Design notes: a nanobody against a 2Fe-2S ferredoxin-type domain-containing protein from Acidobacteriota

The target is a 2Fe-2S ferredoxin-type domain-containing protein from Acidobacteriota.

Target sequence, numbered from 1: MAAPTTLFRPFTRLVKITILGKEFEVPENNPLLRCFQYLAPEAISYGRFCWNGECQSCRISFDLGDESASRAAISCKLMVQDGMRINGLTSEIRYGLRTLDLPKADE

Starting nanobody, numbered straight along the chain: QVQLVESGGGLVRTGGSLRLSCAASGSSVIIILTKWYRQAPGLQREWIATISYDGRTSYASSVEGRFTGSRENEETVYLYLNNLEPEDTAVYYCEVNLVGYFRPYWGQGTQVTVSS

Structure prediction before any mutation:
């Protein structure tokens, strides 16, 4: 069921992404930062993100498979794609996703 | 500051072997994903291997069975090049993602030259 809220763009299905090797399902048709908010609503909502591309706190790098080179992007402007693999995060994003049990710097 | 250094290239005869190394230096660096590429003169850069978070590997068909990647430790990944052929002559690069960094890092490349 599509949510009518002003936060999420309409979606009818979830797509699969990975974050540092772990799989998640997130709303289609939404910017990636909004998908992080879907996964961790309180921490991402209260994070220091501008949501308009100016602050760069939401920077990530991703690829689309083993043969793809990683590309840097700002997640508040990057529309999610099925199969997206997020391999690099700013400290702001990593902290906001801390409840997802992602790999730590000194594992 | 993080630095990424490839090493281990050199001149080798056909059929020979080399071990390339991709090493990250800096305080508390941990490699979580490594991709190896090579670029011969006049050609586009070619993906050849990926070493994933858990040590799983995948290879381009042109090198599968001859090249083997492995994670040595948190800071170093190796690429073993076996049964080298003149067509393997190229500059070899690693691209890494590190825990805690948003962008990938690339080394300066290491030259591999295979003589007949």
């Amino acid at each position: 069921m599509a949510a009518p809220t002003t936060l999420f763009r309409p979606f009818t299905r979830l797509v699969k992404i990975t974050i540092l090797g772990k799989e998640f399902e997130v709303p289609e048709n939404n910017p990636l930062l909004r998908c992080f908010q879907y996964l961790a609503p309180e921490a991402i909502s209260y994070g220091r993100f501008c949501w308009n591309g100016e602050c760069q706190s939401c920077r990530i790098s991703f690829d689309l498979g083993d043969e793809s080179a990683s590309r840097a992007a700002i997640s508040c402007k990057l529309m999610v794609q099925d199969g997206m693999r997020i391999n690099g995060l700013t400290s702001e994003i990593r902290y906001g996703l801390r409840t997802l049990d992602l790999p730590k710097a000194d594992e | 500051q993080v630095q990424l250094v490839e090493s281990g290239g050199g001149l080798v005869r056909t059929g020979g072997s080399l071990r390339l190394s991709c090493a990250a230096s800096g305080s508390s660096v941990i490699i979580i994903l490594t991709k190896w590429y090579r670029q011969a003169p006049g050609l586009q850069r070619e993906w050849i291997a990926t070493i994933s978070y858990d040590g799983r590997t995948s290879y381009a068909s042109s090198v599968e069975g001859r090249f083997t990647g492995s994670r040595e430790n948190e800071e170093t990944v190796y690429l073993y090049l076996n049964n080298l052929e003149p067509e393997d002559t190229a500059v070899y690069y690693c691209e890494v993602n590190l825990v805690g960094y948003f962008r990938p890092y690339w080394g300066q490349g290491t030259q591999v030259t295979v003589s007949s």

Everything below, structures and outcomes alike, was computed from predicted models; nothing was measured in a laboratory.

The first round made two mutations in the starting nanobody, I to L at position 30 in CDR1 and T to S at position 50 in CDR2. The pair scored above the starting design and became the reference. I30 had rested against the target's A105; L30 reached both P103 and A105. T50 had hydrogen-bonded to the backbone of the target's D66 and leaned on that residue, while S50 hydrogen-bonded to the D66 side chain. Elsewhere, the binder's S28 gained a hydrogen bond to the backbone of D106, but W47 lost one to the backbone of D66 and N97 lost one to S61. The wider nonpolar contact at position 30 may have helped, though the round can't say which mutation mattered.

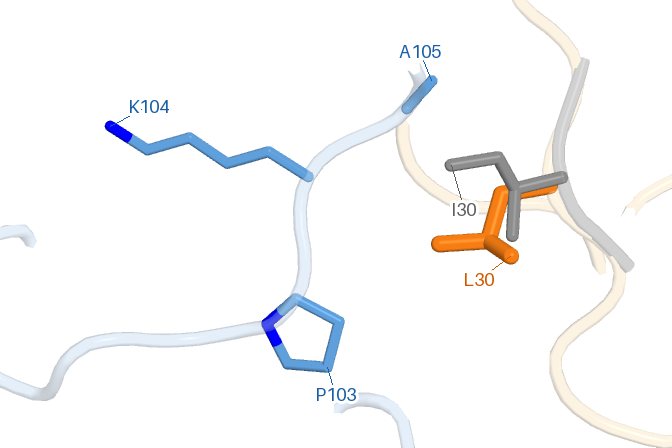
I30L, with the old side chain in gray, the new one in orange and the target's P103, K104 and A105 in blue; the old binder is laid onto the new pose. In every panel, a dashed line is a polar contact in that particular model; the text counts only contacts that most of the models share.

The next round took position 30 further, L to F. It scored below the reference, which stayed in place. In the reference, L30 sat against P103 and A105, in the loop near the end of the target chain. The model gave no reliable placement for the variant, so no replacement contacts can be read. Phenylalanine is also nonpolar, so greasiness alone was not enough here; its larger ring may simply have fitted less well than leucine.

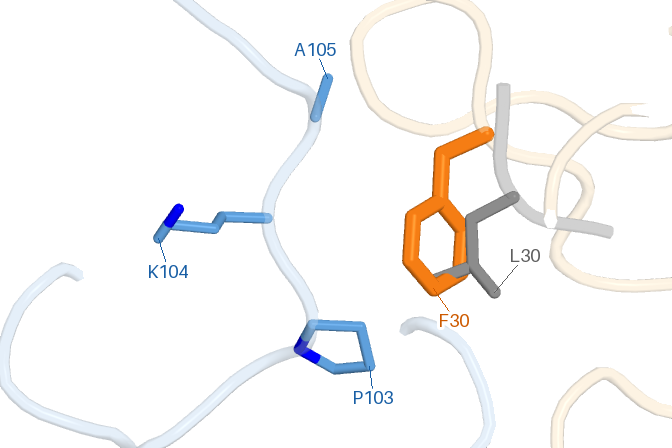
L30F, with the target's P103, K104 and A105.

Position 58, in CDR2, was changed from S to K. This scored far below the reference, and the serine was kept. S58 is small and hydrogen-bonded to the target's D66. Lysine carries a positive charge that could in principle have suited an acidic partner, yet the model did not settle on a dependable pose. The likeliest reason is size: a long side chain had to go where a very short one had been.

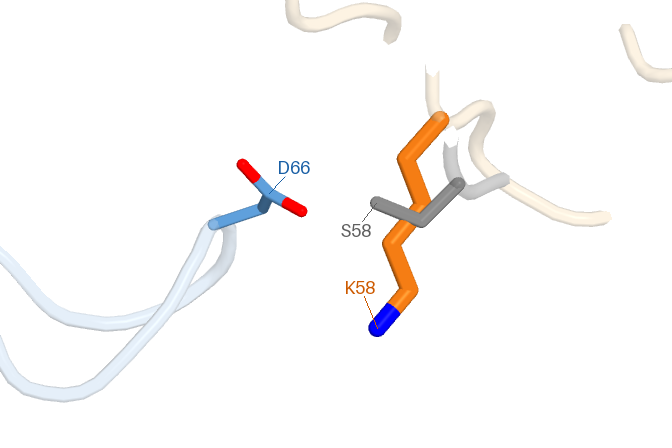
S58K, with the target's D66.

Attention then moved to position 35 in CDR1, with K to F. The variant came out far below the reference and was dropped. K35 had a great deal to lose: a salt bridge with D63, side-chain hydrogen bonds to the backbone of G65 and S68, and contact with D66. It also lay near R85, a like charge that the reference tolerated. Phenylalanine can neither pair with an acid through charge nor replace those hydrogen bonds, which probably explains the fall. The predicted pose was too uncertain to show what the ring did instead.

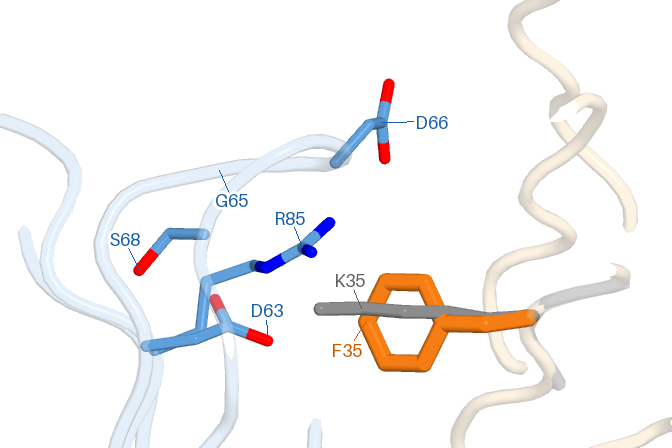
K35F, laid onto the earlier design's pose, with the target's D63, G65, D66, S68 and R85.

The same lysine was next replaced by histidine, K to H at position 35. Again the score fell far below the reference, so K35 remained. Histidine is polar and can hydrogen-bond, which makes this a gentler test than phenylalanine, but it is shorter than lysine and mostly uncharged at neutral pH. The loss of a dependable positive charge opposite D63 is a reasonable explanation for both results. Here too, no trustworthy contacts could be read for the new side chain.

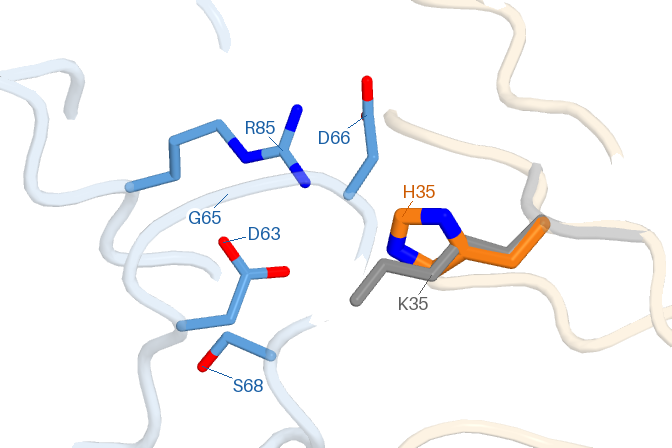
K35H, laid onto the earlier design's pose, with the target's D63, G65, D66, S68 and R85.

In CDR3, N was changed to S at position 97. The variant scored above the reference and replaced it. By this stage N97's listed contact was packing against the target's N87, and S97 kept that contact. With no side-chain hydrogen bond listed for N97 in the reference, the shorter serine perhaps gave up little of value. That accounts for the change being tolerated better than for the gain itself, which the contacts leave unexplained.

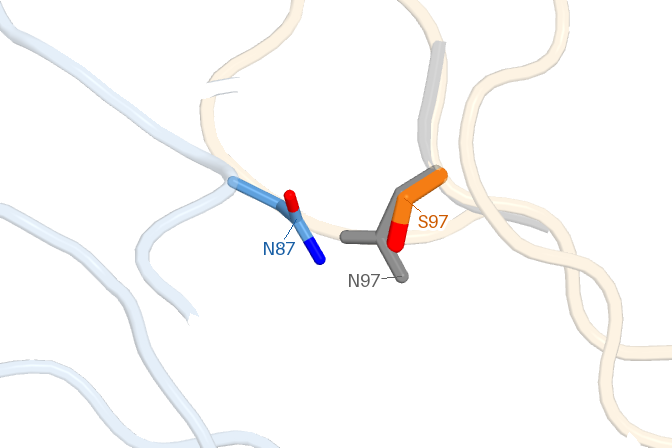
N97S, with the target's N87.

With S97 in place, position 30 was tried again, this time L to R. It scored below the reference, and L30 stayed. The leucine's nonpolar contacts with P103 and A105 gave way to a hydrogen bond from R30 to the backbone of K104. There were changes further off: Y53 moved from P103 to G21, V99 picked up A105, and R56 lost its salt bridge with the target's E23. Like phenylalanine, arginine is bulkier than leucine, so a limit on size at this position would fit both results.

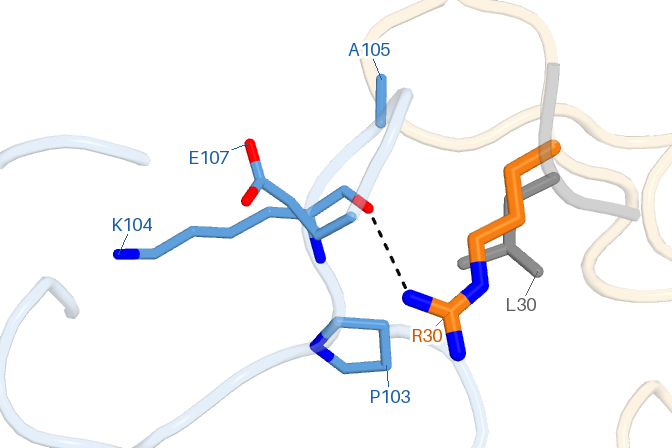
L30R, with the target's P103, K104, A105 and E107.

Position 53 in CDR2 was then changed from Y to I. The result was above the reference, and I53 was carried forward. Both side chains packed against P103 of the target, so the partner did not change. What changed was the character of the contact: isoleucine is smaller than tyrosine and has no hydroxyl group. A compact, wholly nonpolar side chain may suit the proline better.

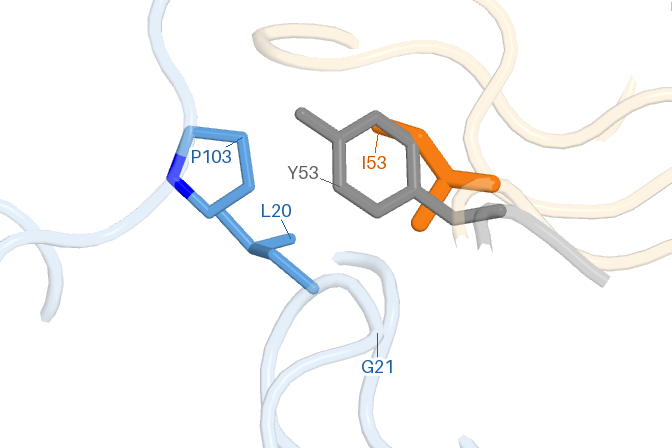
Y53I, with the target's L20, G21 and P103.

A follow-up at the same place, I to T at position 53, scored below the new reference, leaving isoleucine in the design. Threonine is similar in shape to the near end of isoleucine, but it is shorter and carries a hydroxyl. Its packing on P103 disappeared, and only a slight contact with G21 remained. Set beside the previous round, this suggests that the position rewards nonpolar bulk reaching the proline, within limits.

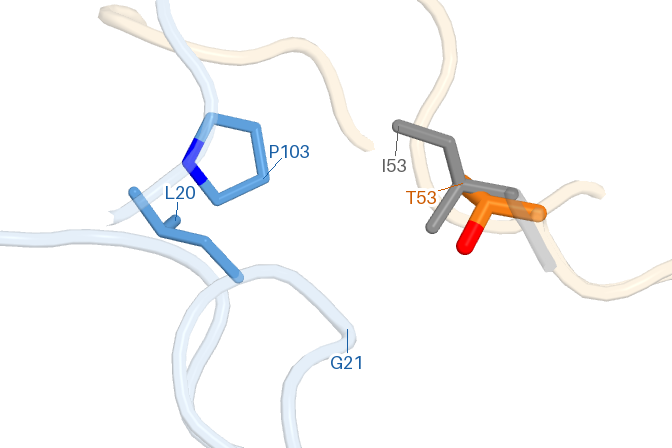
I53T, with the target's L20, G21 and P103.

At position 101 in CDR3, Y became R. This variant scored above the reference and took its place. The contacts offer almost nothing to explain it. Y101 had only grazed N87 and G88 of the target, and R101 did the same, with no salt bridge or new hydrogen bond listed. Swapping an aromatic side chain for a long, charged one was evidently acceptable at this edge of the interface, but why it was favored remains open.

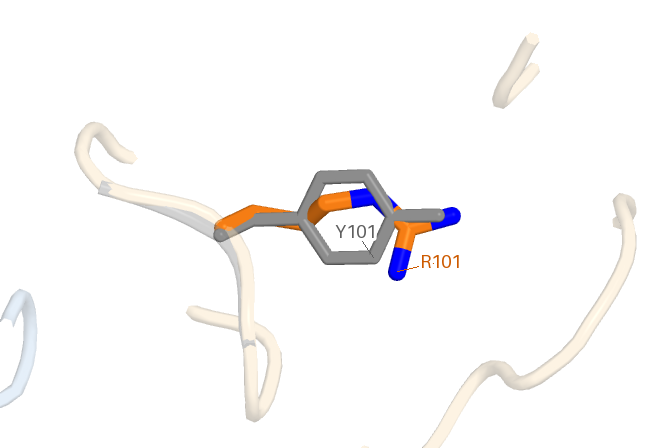
Y101R, where no target residue is close enough to be drawn.

Two mutations came together in the following round: R to P at position 56 in CDR2 and L to I at position 98 in CDR3. The combination scored far below the reference and was not kept. R56 formed a salt bridge with the target's E23, whereas L98 made only a light contact with N87. Proline has no charge to offer E23, so losing that pairing is a plausible cause. Still, neither mutation was tested alone, and the variant's pose was not reliable enough to divide the blame.

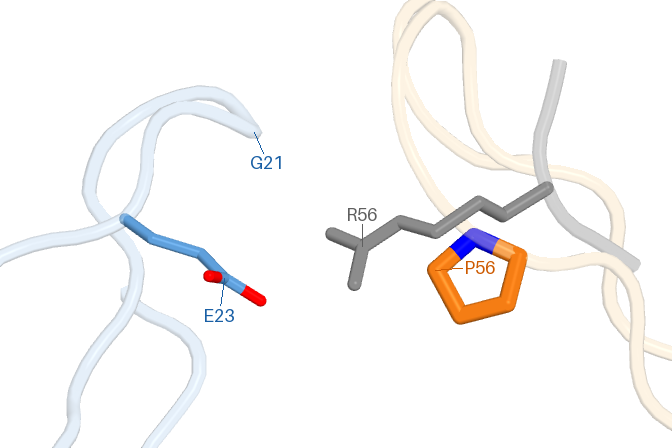
R56P, laid onto the earlier design's pose, with the target's G21 and E23.

Another pair in CDR3 changed L to Y at position 98 and F to L at position 102. It fell far below the reference, so both original residues stayed. F102 covered a broad patch of the target: R59, I60, S61, A72, G88 and L89. L102 kept R59, I60 and L89 but lost the other three. The hydrogen bond from the binder's backbone at 102 to S61 survived, as expected of a bond that does not depend on the side chain. Y98 still only skimmed N87, and S97 lost its packing there. Leucine's smaller, non-aromatic side chain may cover too little, although the tyrosine could also have contributed.

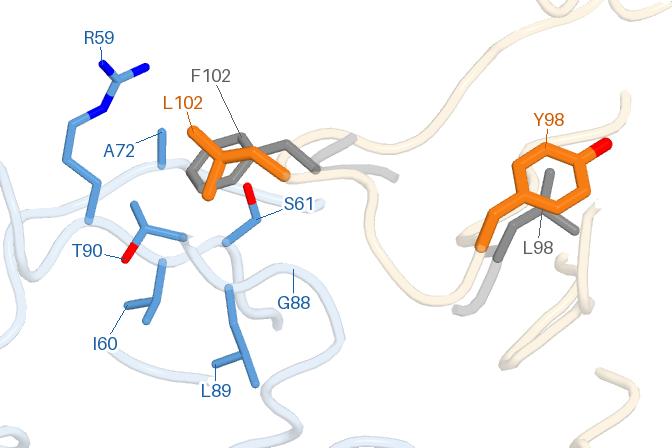
F102L and L98Y, with the target's R59, I60, S61, A72, G88, L89 and T90.

A single mutation then tested position 102 by itself, F to N. The score was again far below the reference, and F102 was retained. This time the drop belongs to one residue. Asparagine is small and polar, a poor substitute for an aromatic ring resting against I60, A72 and L89, and that mismatch probably explains the result. The model found no firm placement for it.

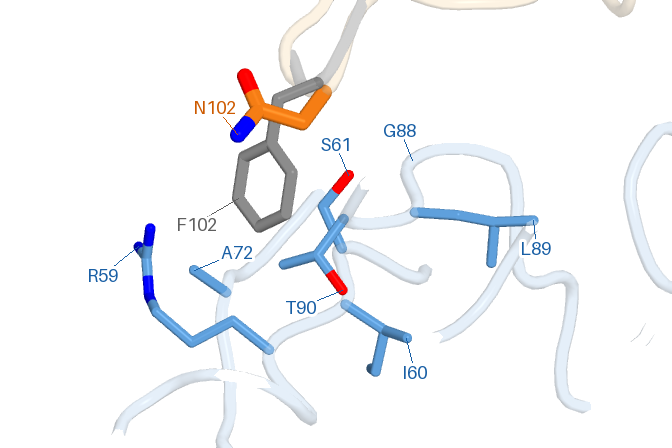
F102N, laid onto the earlier design's pose, with the target's R59, I60, S61, A72, G88, L89 and T90.

Back in CDR1, L was changed to I at position 33. The variant scored below the reference and went no further. L33 lay lightly against D63, R85 and N87; I33 kept the last two and lost D63. Nearby, K35 lost its hydrogen bond to the backbone of D66. Leucine and isoleucine have the same size and polarity, so the difference must lie in shape, and a small disturbance beside K35 is one possible reading.

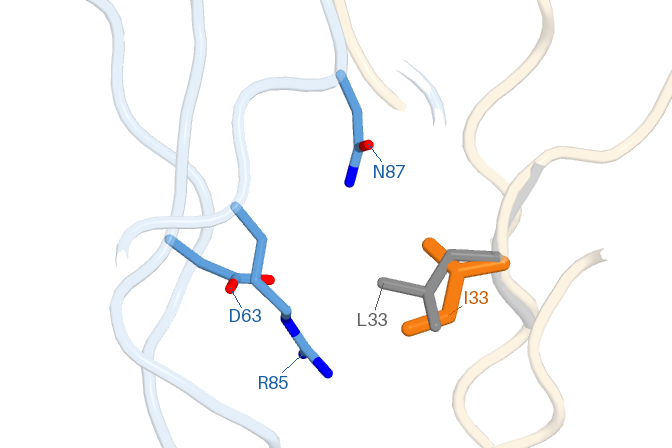
L33I, with the target's D63, R85 and N87.

Two CDR2 mutations were paired next, S to T at position 50 and I to Y at position 53. Together they scored below the reference, which was left unchanged. T50 kept the hydrogen bond to D66. Y53 held on to P103 but lost the contact that I53 had made with G21. The drop agrees with the earlier round in which replacing Y53 with isoleucine, on its own, had raised the score. Even so, the threonine's share can't be separated out.

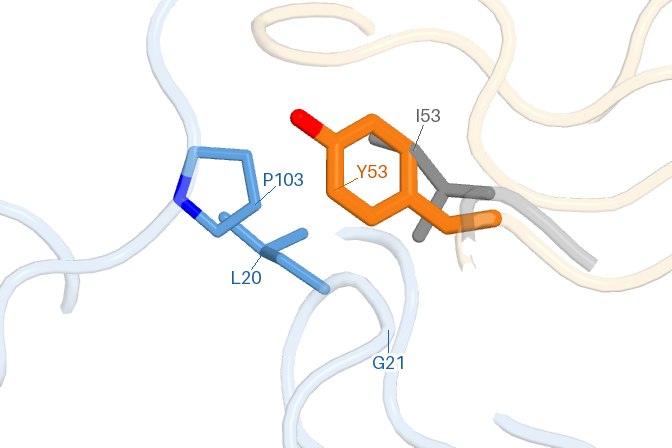
I53Y, with the target's L20, G21 and P103.

A further pair joined S to K at position 28 in CDR1 with V to I at position 99 in CDR3. It scored below the reference, and neither mutation was adopted. S28 had hydrogen-bonded to the backbone of D106; K28 packed against D106 instead, with no salt bridge listed. V99 had touched P103, K104 and A105, while I99 touched L20, P103 and A105. I32 also lost its contact with N87. The missing hydrogen bond at position 28 may have counted, but the two mutations were not tried apart.

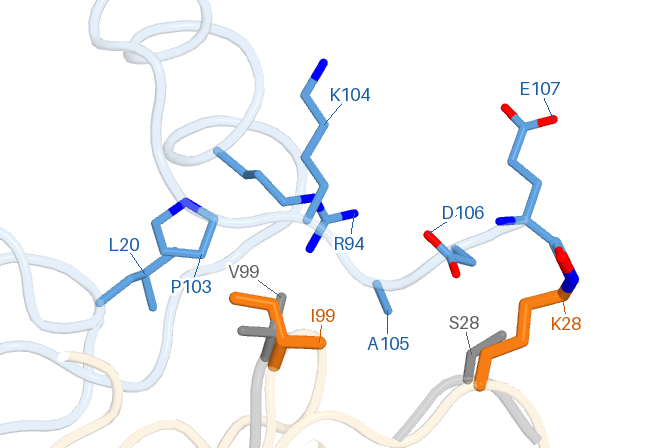
V99I and S28K, with the target's L20, R94, P103, K104, A105, D106 and E107.

Position 102 came up once more, with F to K. The outcome was far below the reference, and the phenylalanine stayed. Lysine is long enough to fill space, but it is flexible and positively charged, and the patch beneath F102 includes R59 as well as nonpolar residues. Trading an aromatic surface for a charge is the probable fault. No confident contacts were available to show where the lysine went.

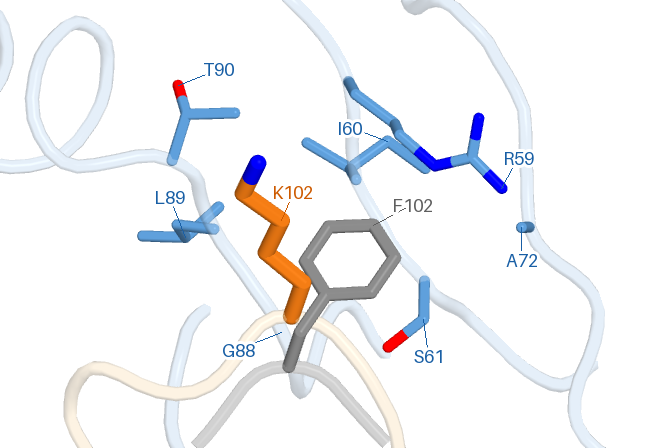
F102K, with the target's R59, I60, S61, A72, G88, L89 and T90.

The next variant combined I to V at position 32 in CDR1 with F to S at position 102. It landed far below the reference and was rejected. I32 packed on the target's L20 and N87, and valine is a slightly smaller nonpolar residue. Serine at 102 is the more drastic change, removing the whole ring. The single mutations at 102 make that the likelier source of the loss, but this round does not isolate it, and the uncertain pose adds no evidence.

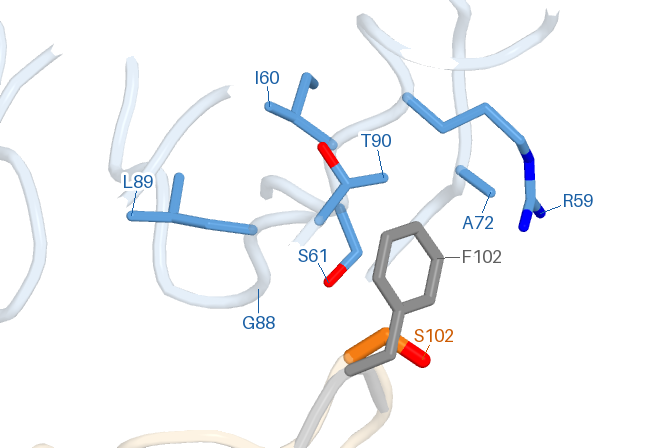
F102S, laid onto the earlier design's pose, with the target's R59, I60, S61, A72, G88, L89 and T90.

In CDR2, S became K at position 50 and R became L at position 56. This pair also scored far below the reference, and both mutations were discarded. S50 had hydrogen-bonded to D66, and R56 had held its salt bridge with E23. Leucine has no charge to keep that bridge, which may be part of the trouble; the long lysine in place of a small serine may be another part. No dependable pose emerged to separate them.

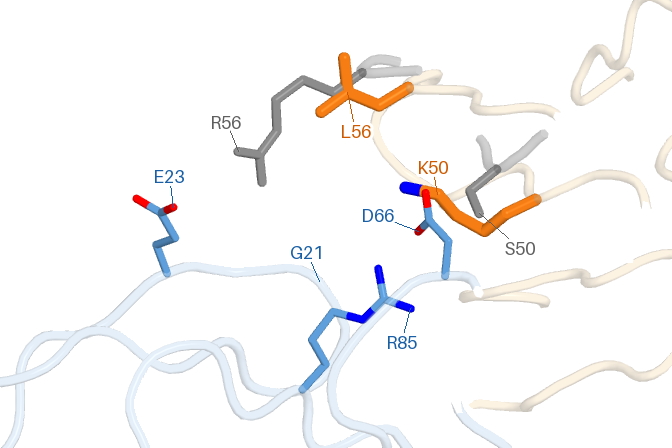
S50K and R56L, with the target's G21, E23, D66 and R85.

That closed the series, and the best design overall was the reference set by the Y to R mutation at position 101. It carries I30L, T50S, Y53I, N97S and Y101R, and it scored far above the starting nanobody. Its predicted interface is a confident one, though whether it binds in reality is unknown.

Final design: QVQLVESGGGLVRTGGSLRLSCAASGSSVLIILTKWYRQAPGLQREWIASISIDGRTSYASSVEGRFTGSRENEETVYLYLNNLEPEDTAVYYCEVSLVGRFRPYWGQGTQVTVSS

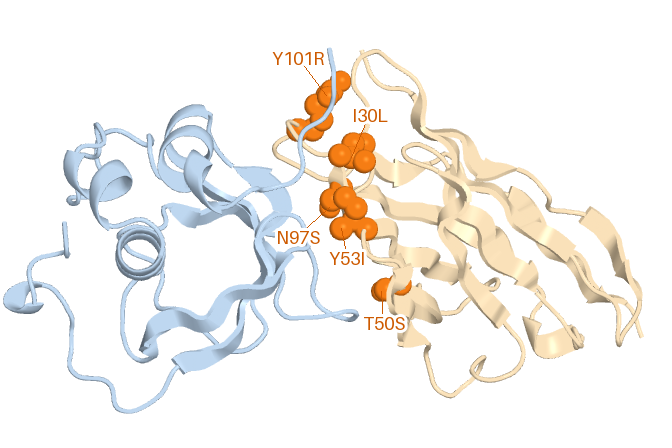
The whole final complex, with the target in pale blue, the binder in pale orange and the side chains that differ from the start as orange spheres.

What this target wants from a binder, as far as the predictions show, is a broad aromatic contact at one end and well-placed charge and small polar groups at the other. The clearest demand is at position 102, where phenylalanine covers R59, I60, S61, A72, G88 and L89. Asparagine and lysine, each tried alone, scored far lower, and the pairs containing leucine or serine did too. The predictions favor keeping the aromatic ring.

Position 35 needs lysine, which pairs with D63 and hydrogen-bonds to the backbone of D66 and S68; neither phenylalanine nor histidine replaced it. Position 56 appears to need a positive charge for E23, but both of its replacements came with a second mutation, so that lesson is less certain. Around D66, small hydroxyl residues at 50 and 58 are favored. Lysine at 58 was clearly poor, while the case against it at 50 rests on a pair.

Near P103 and A105, the predictions favor medium-sized nonpolar side chains: leucine at 30, where phenylalanine and arginine did worse, and isoleucine at 53, where threonine did worse and tyrosine also seems second best. Leucine at 33 is preferred to isoleucine. Serine at 97 and arginine at 101 are favored too, without a clear reason in the contacts. The main things to avoid are losing the ring at 102, losing the charge at 35, and putting long side chains where small ones meet D66.